The target is a nucleoside deaminase from Streptomyces, shown here as a sequence that may be one domain of the protein. Its binding site centers on a strand and the loop that follows, flanked by helices and the start of the chain.

Target sequence: MWLAIEQARRNPEWPFGAVIVDTRTGEVLGSGVNTGDDSPLLHGEVVAMNDYVRRQGNQGWADTTLYTTGEPCSMCMSAMAWANLRRVVWASSIDDIRRTGVIQIDLTARQVAASARSFYKPVLLLGGVLADHTNHLFREAQRLRESLPDASGVQHG

Starting design, a 66-residue minibinder: VVLTADAGSPEQRRFLERLAERLRANGRFSSATPRDAGDEYRAYVSMEGKSDSETSAAAYRVLQEM

This is the structural model for those sequences.
Amino acid sequence: MWLAIEQARRNPEWPFGAVIVDTRTGEVLGSGVNTGDDSPLLHGEVVAMNDYVRRQGNQGWADTTLYTTGEPCSMCMSAMAWANLRRVVWASSIDDIRRTGVIQIDLTARQVAASARSFYKPVLLLGGVLADHTNHLFREAQRLRESLPDASGVQHG
Amino acid sequence: VVLTADAGSPEQRRFLERLAERLRANGRFSSATPRDAGDEYRAYVSMEGKSDSETSAAAYRVLQEM
């Protein structure tokens, strides 16, 4: 989790950081932070998954754990379901992030996983890990965005 | 500090129960008992005289030992 927070600090306005580790060894196999300025698809989890594929190939997801500073949105959670990424640990909940002023789709990661239950059997969906630290990051990010408004109309997540 | 797992998964419930047992056995945590809250299984974790930030960090260290 601390390494996902370190990734999040690379985008102070959108502190969505993620790392993918070998569950057995703890080795970092992929990492990323929100790069929504480049594409609305590039949430921290998707960036980390793309980095994982570049470094490891499209394989071995079931033996990994994804750590993320924010509960995966429905887009990112669906991507993990397709990959069979079975262990997901997050800090701030969607509700916690929304309370700081970030627009969030009103659909939980567990609701998405439940809707994919015909093919996706997650081993662990653990929330709230270091959420006090990451809630502070999201509050500071909102203050920063209020000082530097974005006119693009693109939503980040 | 609130840790959450899927209430509908017996395996995830057992994981959070094991984590809560280790937190209670640690002796530094004044509360760590899980309970149901809708679709979530929640462990409410506290340390006497500590901030939420300190409690979160200490609980994460116990989680890393699992």

All structures and outcomes here are computed, and none is measured in the laboratory. Each trial makes substitutions in the binder and is compared with the current lead, initially the starting design.

## Trial 1: Positions 12, 15, 40 and 52

Gln12Leu + Phe15Leu + Glu40Arg + Asp52Glu is expected to reduce affinity greatly, and no reliable complex is modelled. In the lead, binder Gln12 hydrogen-bonds to the backbone of target Leu125, Phe15 rests on target Leu124, and Glu40 forms a salt bridge with target Arg110. Leucine cannot make that hydrogen bond, and Arg40 would bring like charges together. Either could contribute.

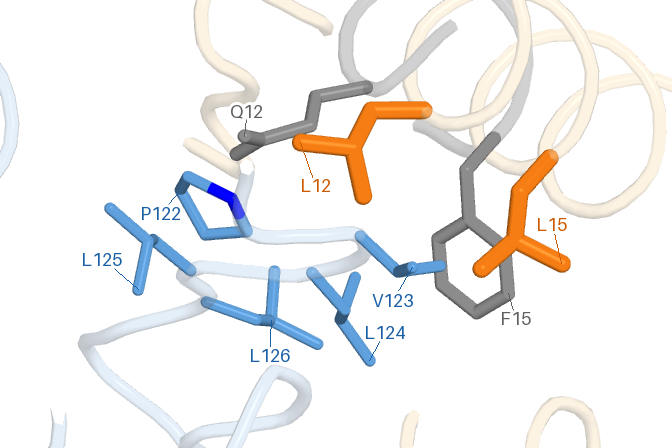
Gln12Leu and Phe15Leu near target Val123, Leu124 and Leu125, with old side chains gray, new ones orange and target residues blue. Only one of the repeated predictions is pictured each time, with dashes for its possible hydrogen bonds; the text follows the consensus of the predictions, so the two can differ.

## Trial 2: Positions 4, 53, 56 and 60

With Thr4Ser + Ser53Glu + Ser56Gln + Tyr60Asp, predicted affinity falls sharply, leaving no dependable pose. Tyr60, in the binder's second helix, normally covers target Met1, Trp2, Val129 and Leu130 and hydrogen-bonds to the Met1 backbone. A short, charged aspartate seems ill suited to this nonpolar patch, although its effect is not isolated.

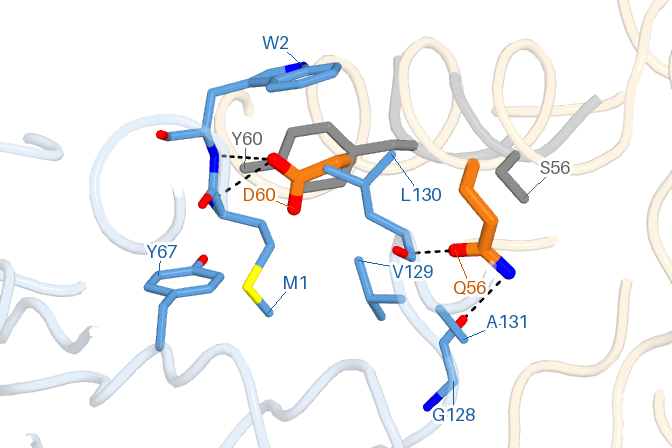
Tyr60Asp and Ser56Gln near target Met1, Trp2, Val129 and Leu130.

## Trial 3: Position 63

Leu63Ile ranks worse. Leucine reaches from the second helix to pack against target Leu126 and Val129, whereas isoleucine only grazes them. Binder Phe15 gains contact with Leu126, evidently without compensating. Since both side chains are hydrophobic and equal in size, shape probably makes the difference.

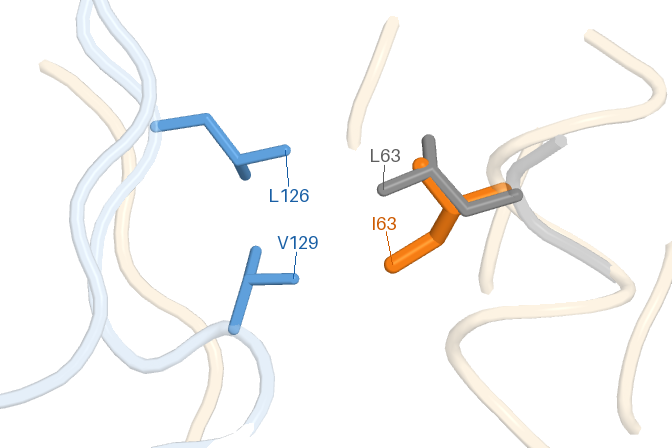
Leu63Ile beside target Leu126 and Val129.

## Trial 4: Positions 3, 4, 52 and 63

The variant Leu3Phe + Thr4Ile + Asp52Glu + Leu63Ala is expected to be a much weaker binder. Its placement on the target is uncertain, so only the old contacts offer clues. In the binder's first strand, Leu3 lies against target Gly128 and Val129, and Thr4 hydrogen-bonds to target Arg110 and Gly127. Isoleucine lacks threonine's hydroxyl, while alanine at 63 removes much of a packing side chain.

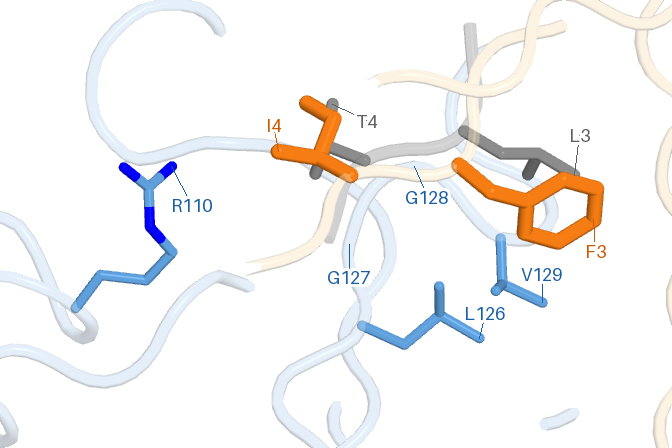
Thr4Ile and Leu3Phe near target Arg110, Gly127, Gly128 and Val129.

## Trial 5: Position 63

Predicted binding is greatly reduced by Leu63Arg, which yields no convincing complex. The original leucine meets target Leu126 and Val129, neither of which can pair with a charge. Together with the isoleucine result, this suggests that the position needs both nonpolar character and a suitable shape.

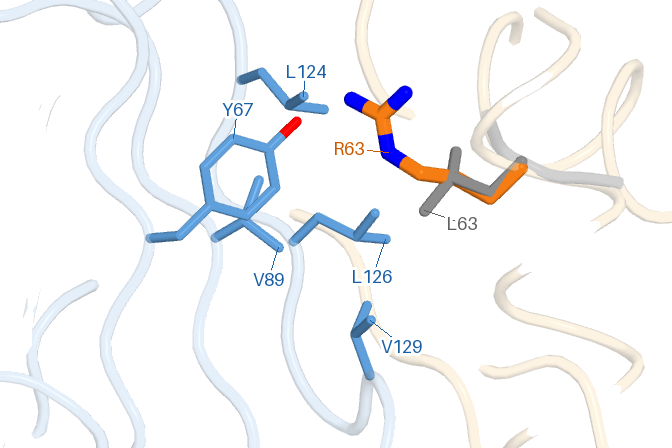
Leu63Arg near target Leu124, Leu126 and Val129.

## Trial 6: Position 5

Ala5Val is expected to enhance affinity. Alanine, in the first strand, makes only glancing contact with target Arg110 and Leu125, while valine packs against target Leu126. The added hydrophobic contact is a likely explanation, perhaps helped by valine's preference for strands. This design becomes the current lead, and Val5 is carried forward.

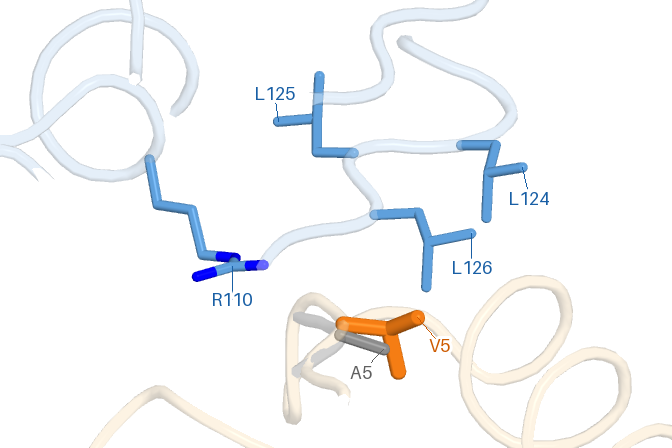
Ala5Val near target Arg110, Leu125 and Leu126.

## Trial 7: Positions 2, 3, 16 and 40

Val2His + Leu3Ile + Leu16Trp + Glu40Trp ranks far worse, with no trustworthy pose. Tryptophan at 40 cannot keep the salt bridge to target Arg110, and isoleucine reshapes the side chain facing target Gly128 and Val129. Binder Val2 scarcely meets the target and Leu16 has no consistent contact, though a bulky Trp16 might disturb the binder's own fold.

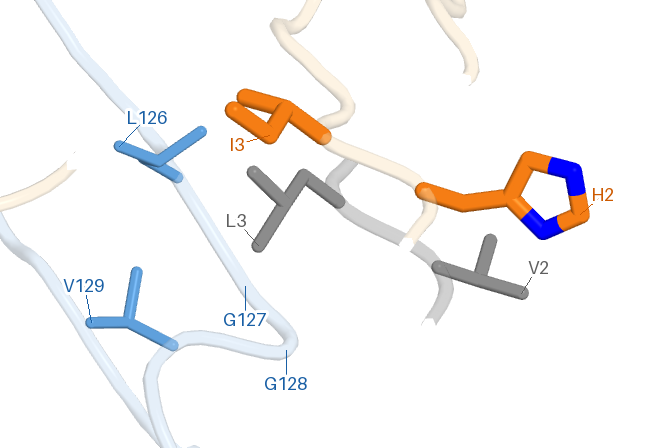
Leu3Ile and Val2His near target Gly127, Gly128 and Val129.

## Trial 8: Positions 3, 12, 52 and 60

Predicted affinity falls steeply with Leu3Tyr + Gln12Thr + Asp52Asn + Tyr60Leu. Tyr3 preserves the packing of Leu3, and Asn52 stays against target Asp132. However, Thr12 loses target Val123 and the hydrogen bond to Leu125, retaining only Leu124. Leu60 still meets target Trp2 and Leu130 but gives up Val129 and Met1, including the hydrogen bond. These shortened side chains are plausible causes, but neither is tested alone.

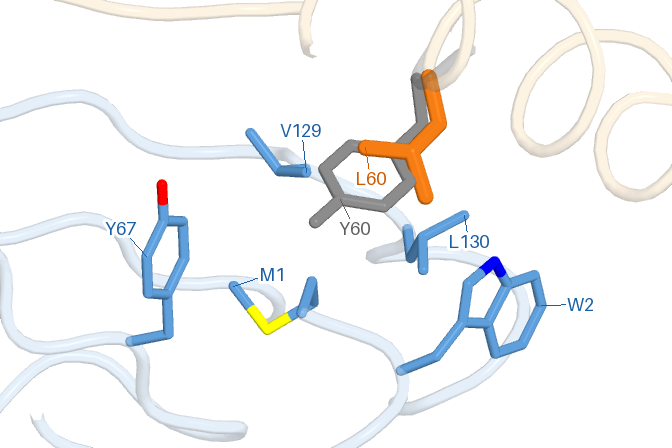
Tyr60Leu near target Met1, Trp2, Val129 and Leu130.

## Trial 9: Position 56

Ser56Gly leaves predicted binding essentially unchanged. In the current lead, this second-helix serine packs against target Leu130 and hydrogen-bonds to target Asp132. Glycine loses the bond and only brushes Leu130, suggesting that the serine side chain contributes little overall. The lead keeps Ser56.

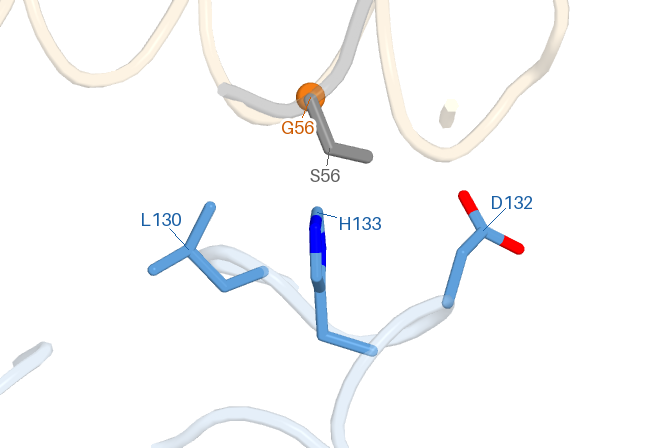
Ser56Gly near target Leu130, Asp132 and His133.

## Trial 10: Position 3

Leu3Asp is expected to reduce affinity severely, and the binder has no well-defined place on the target. Leucine covers target Gly128 and Val129. Aspartate would probably have to shed water there without gaining a charged partner, and it is also a poor strand former.

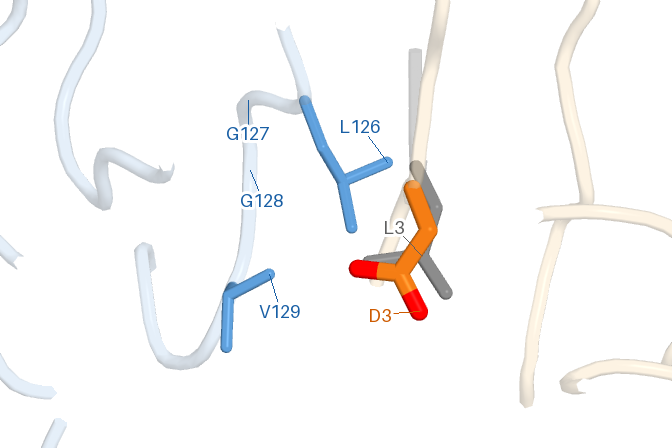
Leu3Asp beside target Gly128 and Val129.

## Trial 11: Position 4

The Thr4Leu design is expected to be a weaker binder. Leucine keeps the backbone pairing with target Gly127 and packs against it, but threonine's hydrogen bonds to target Arg110 disappear. The arginine also trades its salt bridge with binder Glu40 for one with binder Asp39. The threonine hydroxyl therefore seems to help organize the polar contacts around Arg110.

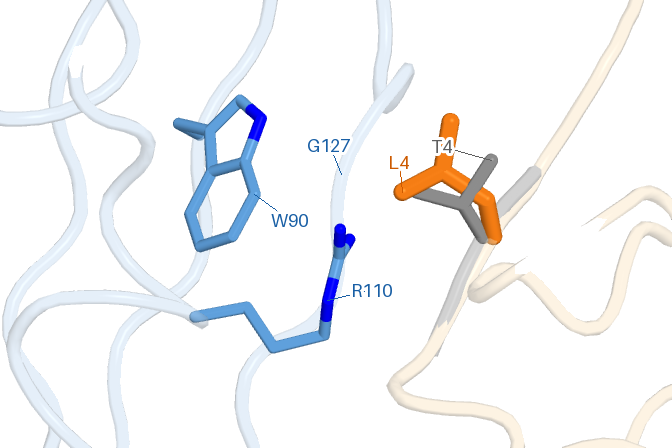
Thr4Leu near target Trp90, Arg110 and Gly127.

## Trial 12: Positions 6, 40, 52 and 57

Asp6Asn + Glu40Leu + Asp52Ser + Ala57Val ranks much worse. Several contacts are nonetheless gained: Asn6 hydrogen-bonds to target Arg110, Ser52 and the backbone of binder Ser53 hydrogen-bond to target Asp132, and Val57 packs against target Trp2. Leu40 touches Arg110 but cannot form a salt bridge. Removing both acids beside this arginine may outweigh the gains, although the substitutions cannot be judged separately.

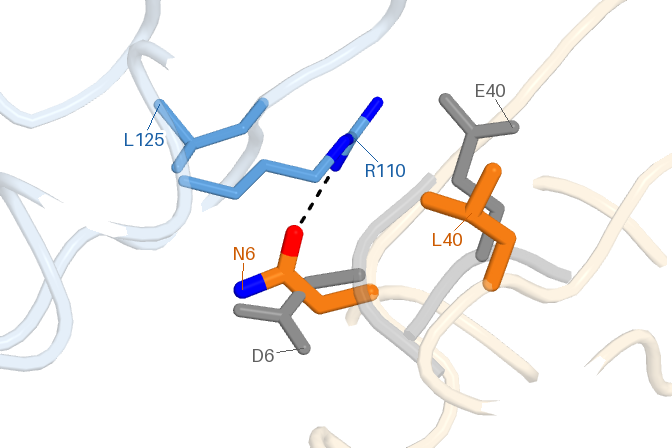
Asp6Asn and Glu40Leu near target Arg110 and Leu125.

## Trial 13: Position 12

With Gln12Phe, predicted binding is greatly reduced. Glutamine, in the first helix, packs against target Val123 and Leu124 and hydrogen-bonds to the Leu125 backbone. Phenylalanine spreads from target Pro122 to Leu125 but cannot make that bond. Farther away, binder Ser53 gains a backbone hydrogen bond to target Asp132, and binder Asp52 no longer crowds that like charge. Satisfying the target's backbone appears to matter more than broader packing, consistent with the variants containing Leu12 and Thr12.

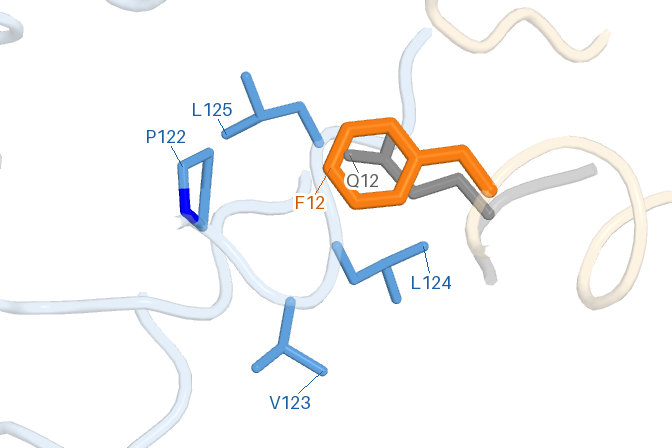
Gln12Phe beside target Pro122, Val123, Leu124 and Leu125.

## Trial 14: Position 56

Ser56Thr is expected to lower affinity substantially. Like serine, threonine packs against target Leu130 and hydrogen-bonds to target Asp132, so the contacts do not explain the result. Its extra methyl group might fit poorly at this point in the helix.

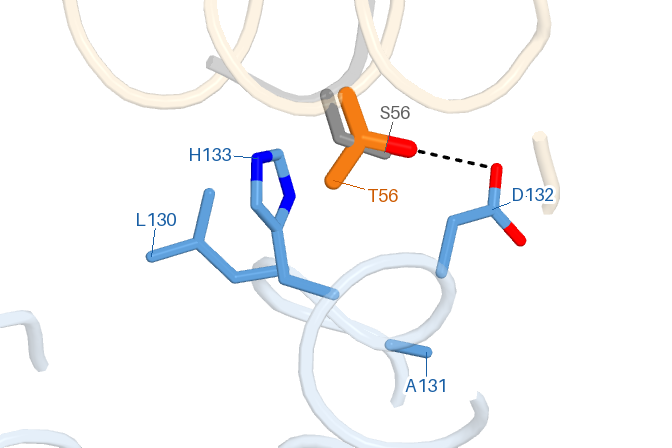
Ser56Thr near target Leu130, Asp132 and His133.

## Trial 15: Positions 3, 16, 40 and 63

For Leu3Ile + Leu16Phe + Glu40Phe + Leu63Phe, predicted affinity drops markedly and no credible pose emerges. Phe40 cannot form the salt bridge with target Arg110, and both leucines that meet target Val129 change shape. Phe16 adds bulk where there is no regular target contact. The responsibility could lie with any of these changes.

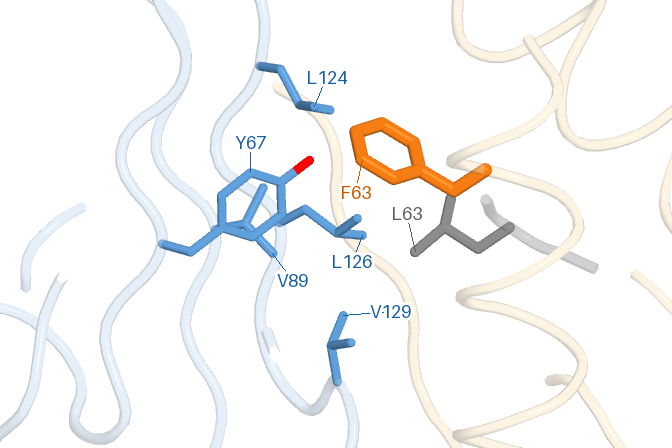
Leu63Phe near target Tyr67, Leu126 and Val129.

## Trial 16: Position 56

Ser56Ala ranks about level with the current lead and is not retained. Alanine keeps the packing against target Leu130 while losing the hydrogen bond to target Asp132. With glycine also tolerated and threonine disfavored, small size appears more important here than a hydroxyl.

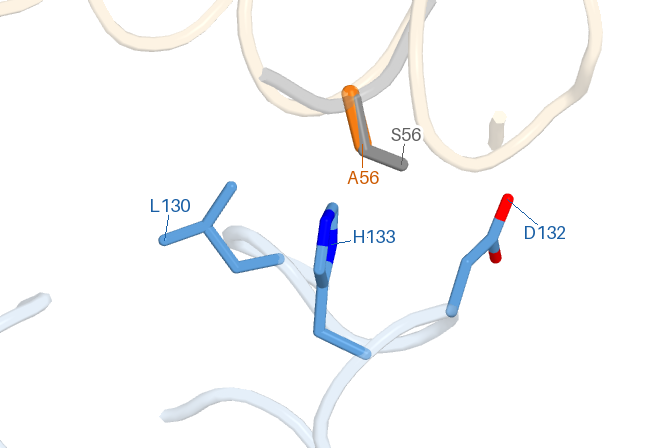
Ser56Ala near target Leu130, Asp132 and His133.

## Trial 17: Positions 26, 52, 53 and 56

Predicted binding is improved by Asn26Asp + Asp52Asn + Ser53Lys + Ser56Gly. Asn52 stays against target Asp132 without aspartate's like-charge repulsion. Lys53 exchanges serine's hydrogen bond to target His133 for packing against Asp132 and His133. Gly56 only skims target Leu130, position 26 has no consistent target contact before or after, and binder Leu63 loses contact with target Val129.

A less negative helix facing Asp132 is a reasonable explanation, but no single substitution can take the credit. Ser56Gly alone is neutral, and Asp52Asn also occurs in the poorly ranked trial 8. All four substitutions pass into the new lead.

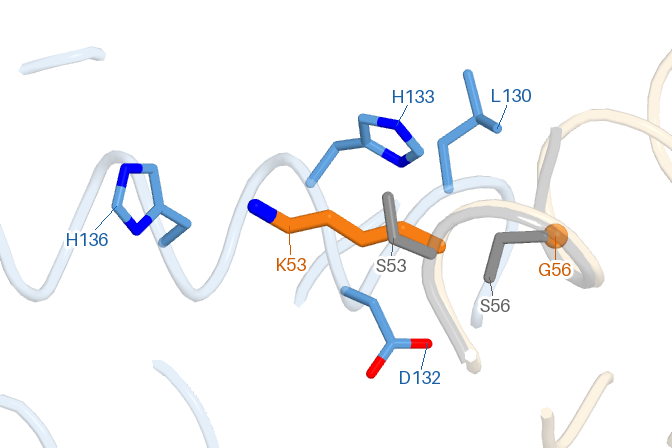
Ser53Lys and Ser56Gly near target Leu130, Asp132, His133 and His136.

## Trial 18: Positions 2, 4, 11 and 53

Val2His + Thr4Gln + Glu11Lys + Lys53Leu is expected to weaken binding. Gln4 retains the backbone hydrogen bonds to target Arg110 and Gly127 but loses threonine's side-chain bond to Arg110. Leu53 packs against target Asp132 and His133 as lysine does, without the positive charge. Either loss may outweigh the packing gained between binder Lys11 and target Val123, and between binder Leu63 and target Val129. His2, like valine, hardly meets the target.

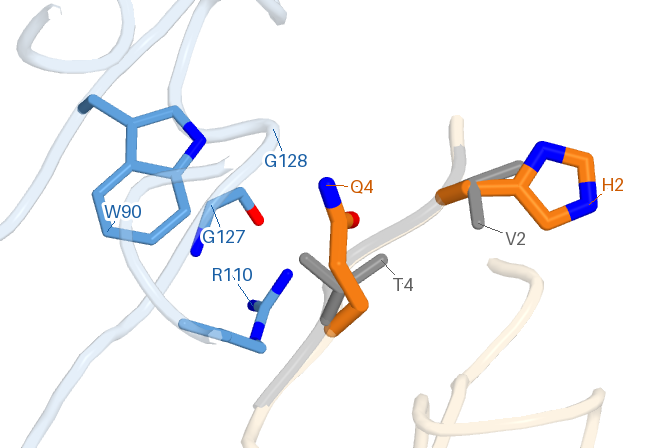
Thr4Gln and Val2His near target Arg110, Gly127 and Gly128.

## The resulting design

The best design comes from trial 17 and carries Ala5Val + Asn26Asp + Asp52Asn + Ser53Lys + Ser56Gly. It is expected to be a much stronger binder than the starting design, and its interface is modelled with confidence.

Final sequence: VVLTVDAGSPEQRRFLERLAERLRADGRFSSATPRDAGDEYRAYVSMEGKSNKETGAAAYRVLQEM

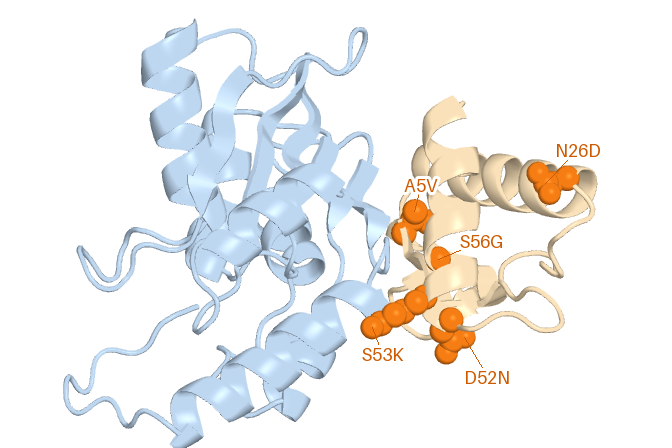
The final complex, with the target pale blue, the binder pale orange and side chains that differ from the start shown as orange spheres.

## What the target wants from a binder

The predictions favor a binder strand that pairs with target Gly127 and presents nonpolar side chains: Leu3 against target Gly128 and Val129, and Val5 against target Leu126. Binder Leu63 adds to the packing on Leu126, and Phe15 covers target Leu124. Charged replacements at 3 and 63 are strongly disfavored, and even isoleucine at 63 ranks worse.

Specific polar contacts complete the interface. Binder Thr4 offers a hydroxyl to target Arg110, and Gln12 offers an amide to the backbone of target Leu125; the hydrophobic replacements tried at either position lower predicted affinity. Keeping binder Glu40 paired with Arg110, and Tyr60 over target Met1, Trp2, Val129 and Leu130, also appears favorable, though that evidence comes only from combined substitutions.

Near target Asp132, the predictions favor neutral Asn52 and positive Lys53 as part of a group, with glycine, alanine or serine at binder position 56. They argue against threonine at 56 and, more tentatively, against negative charge facing Asp132.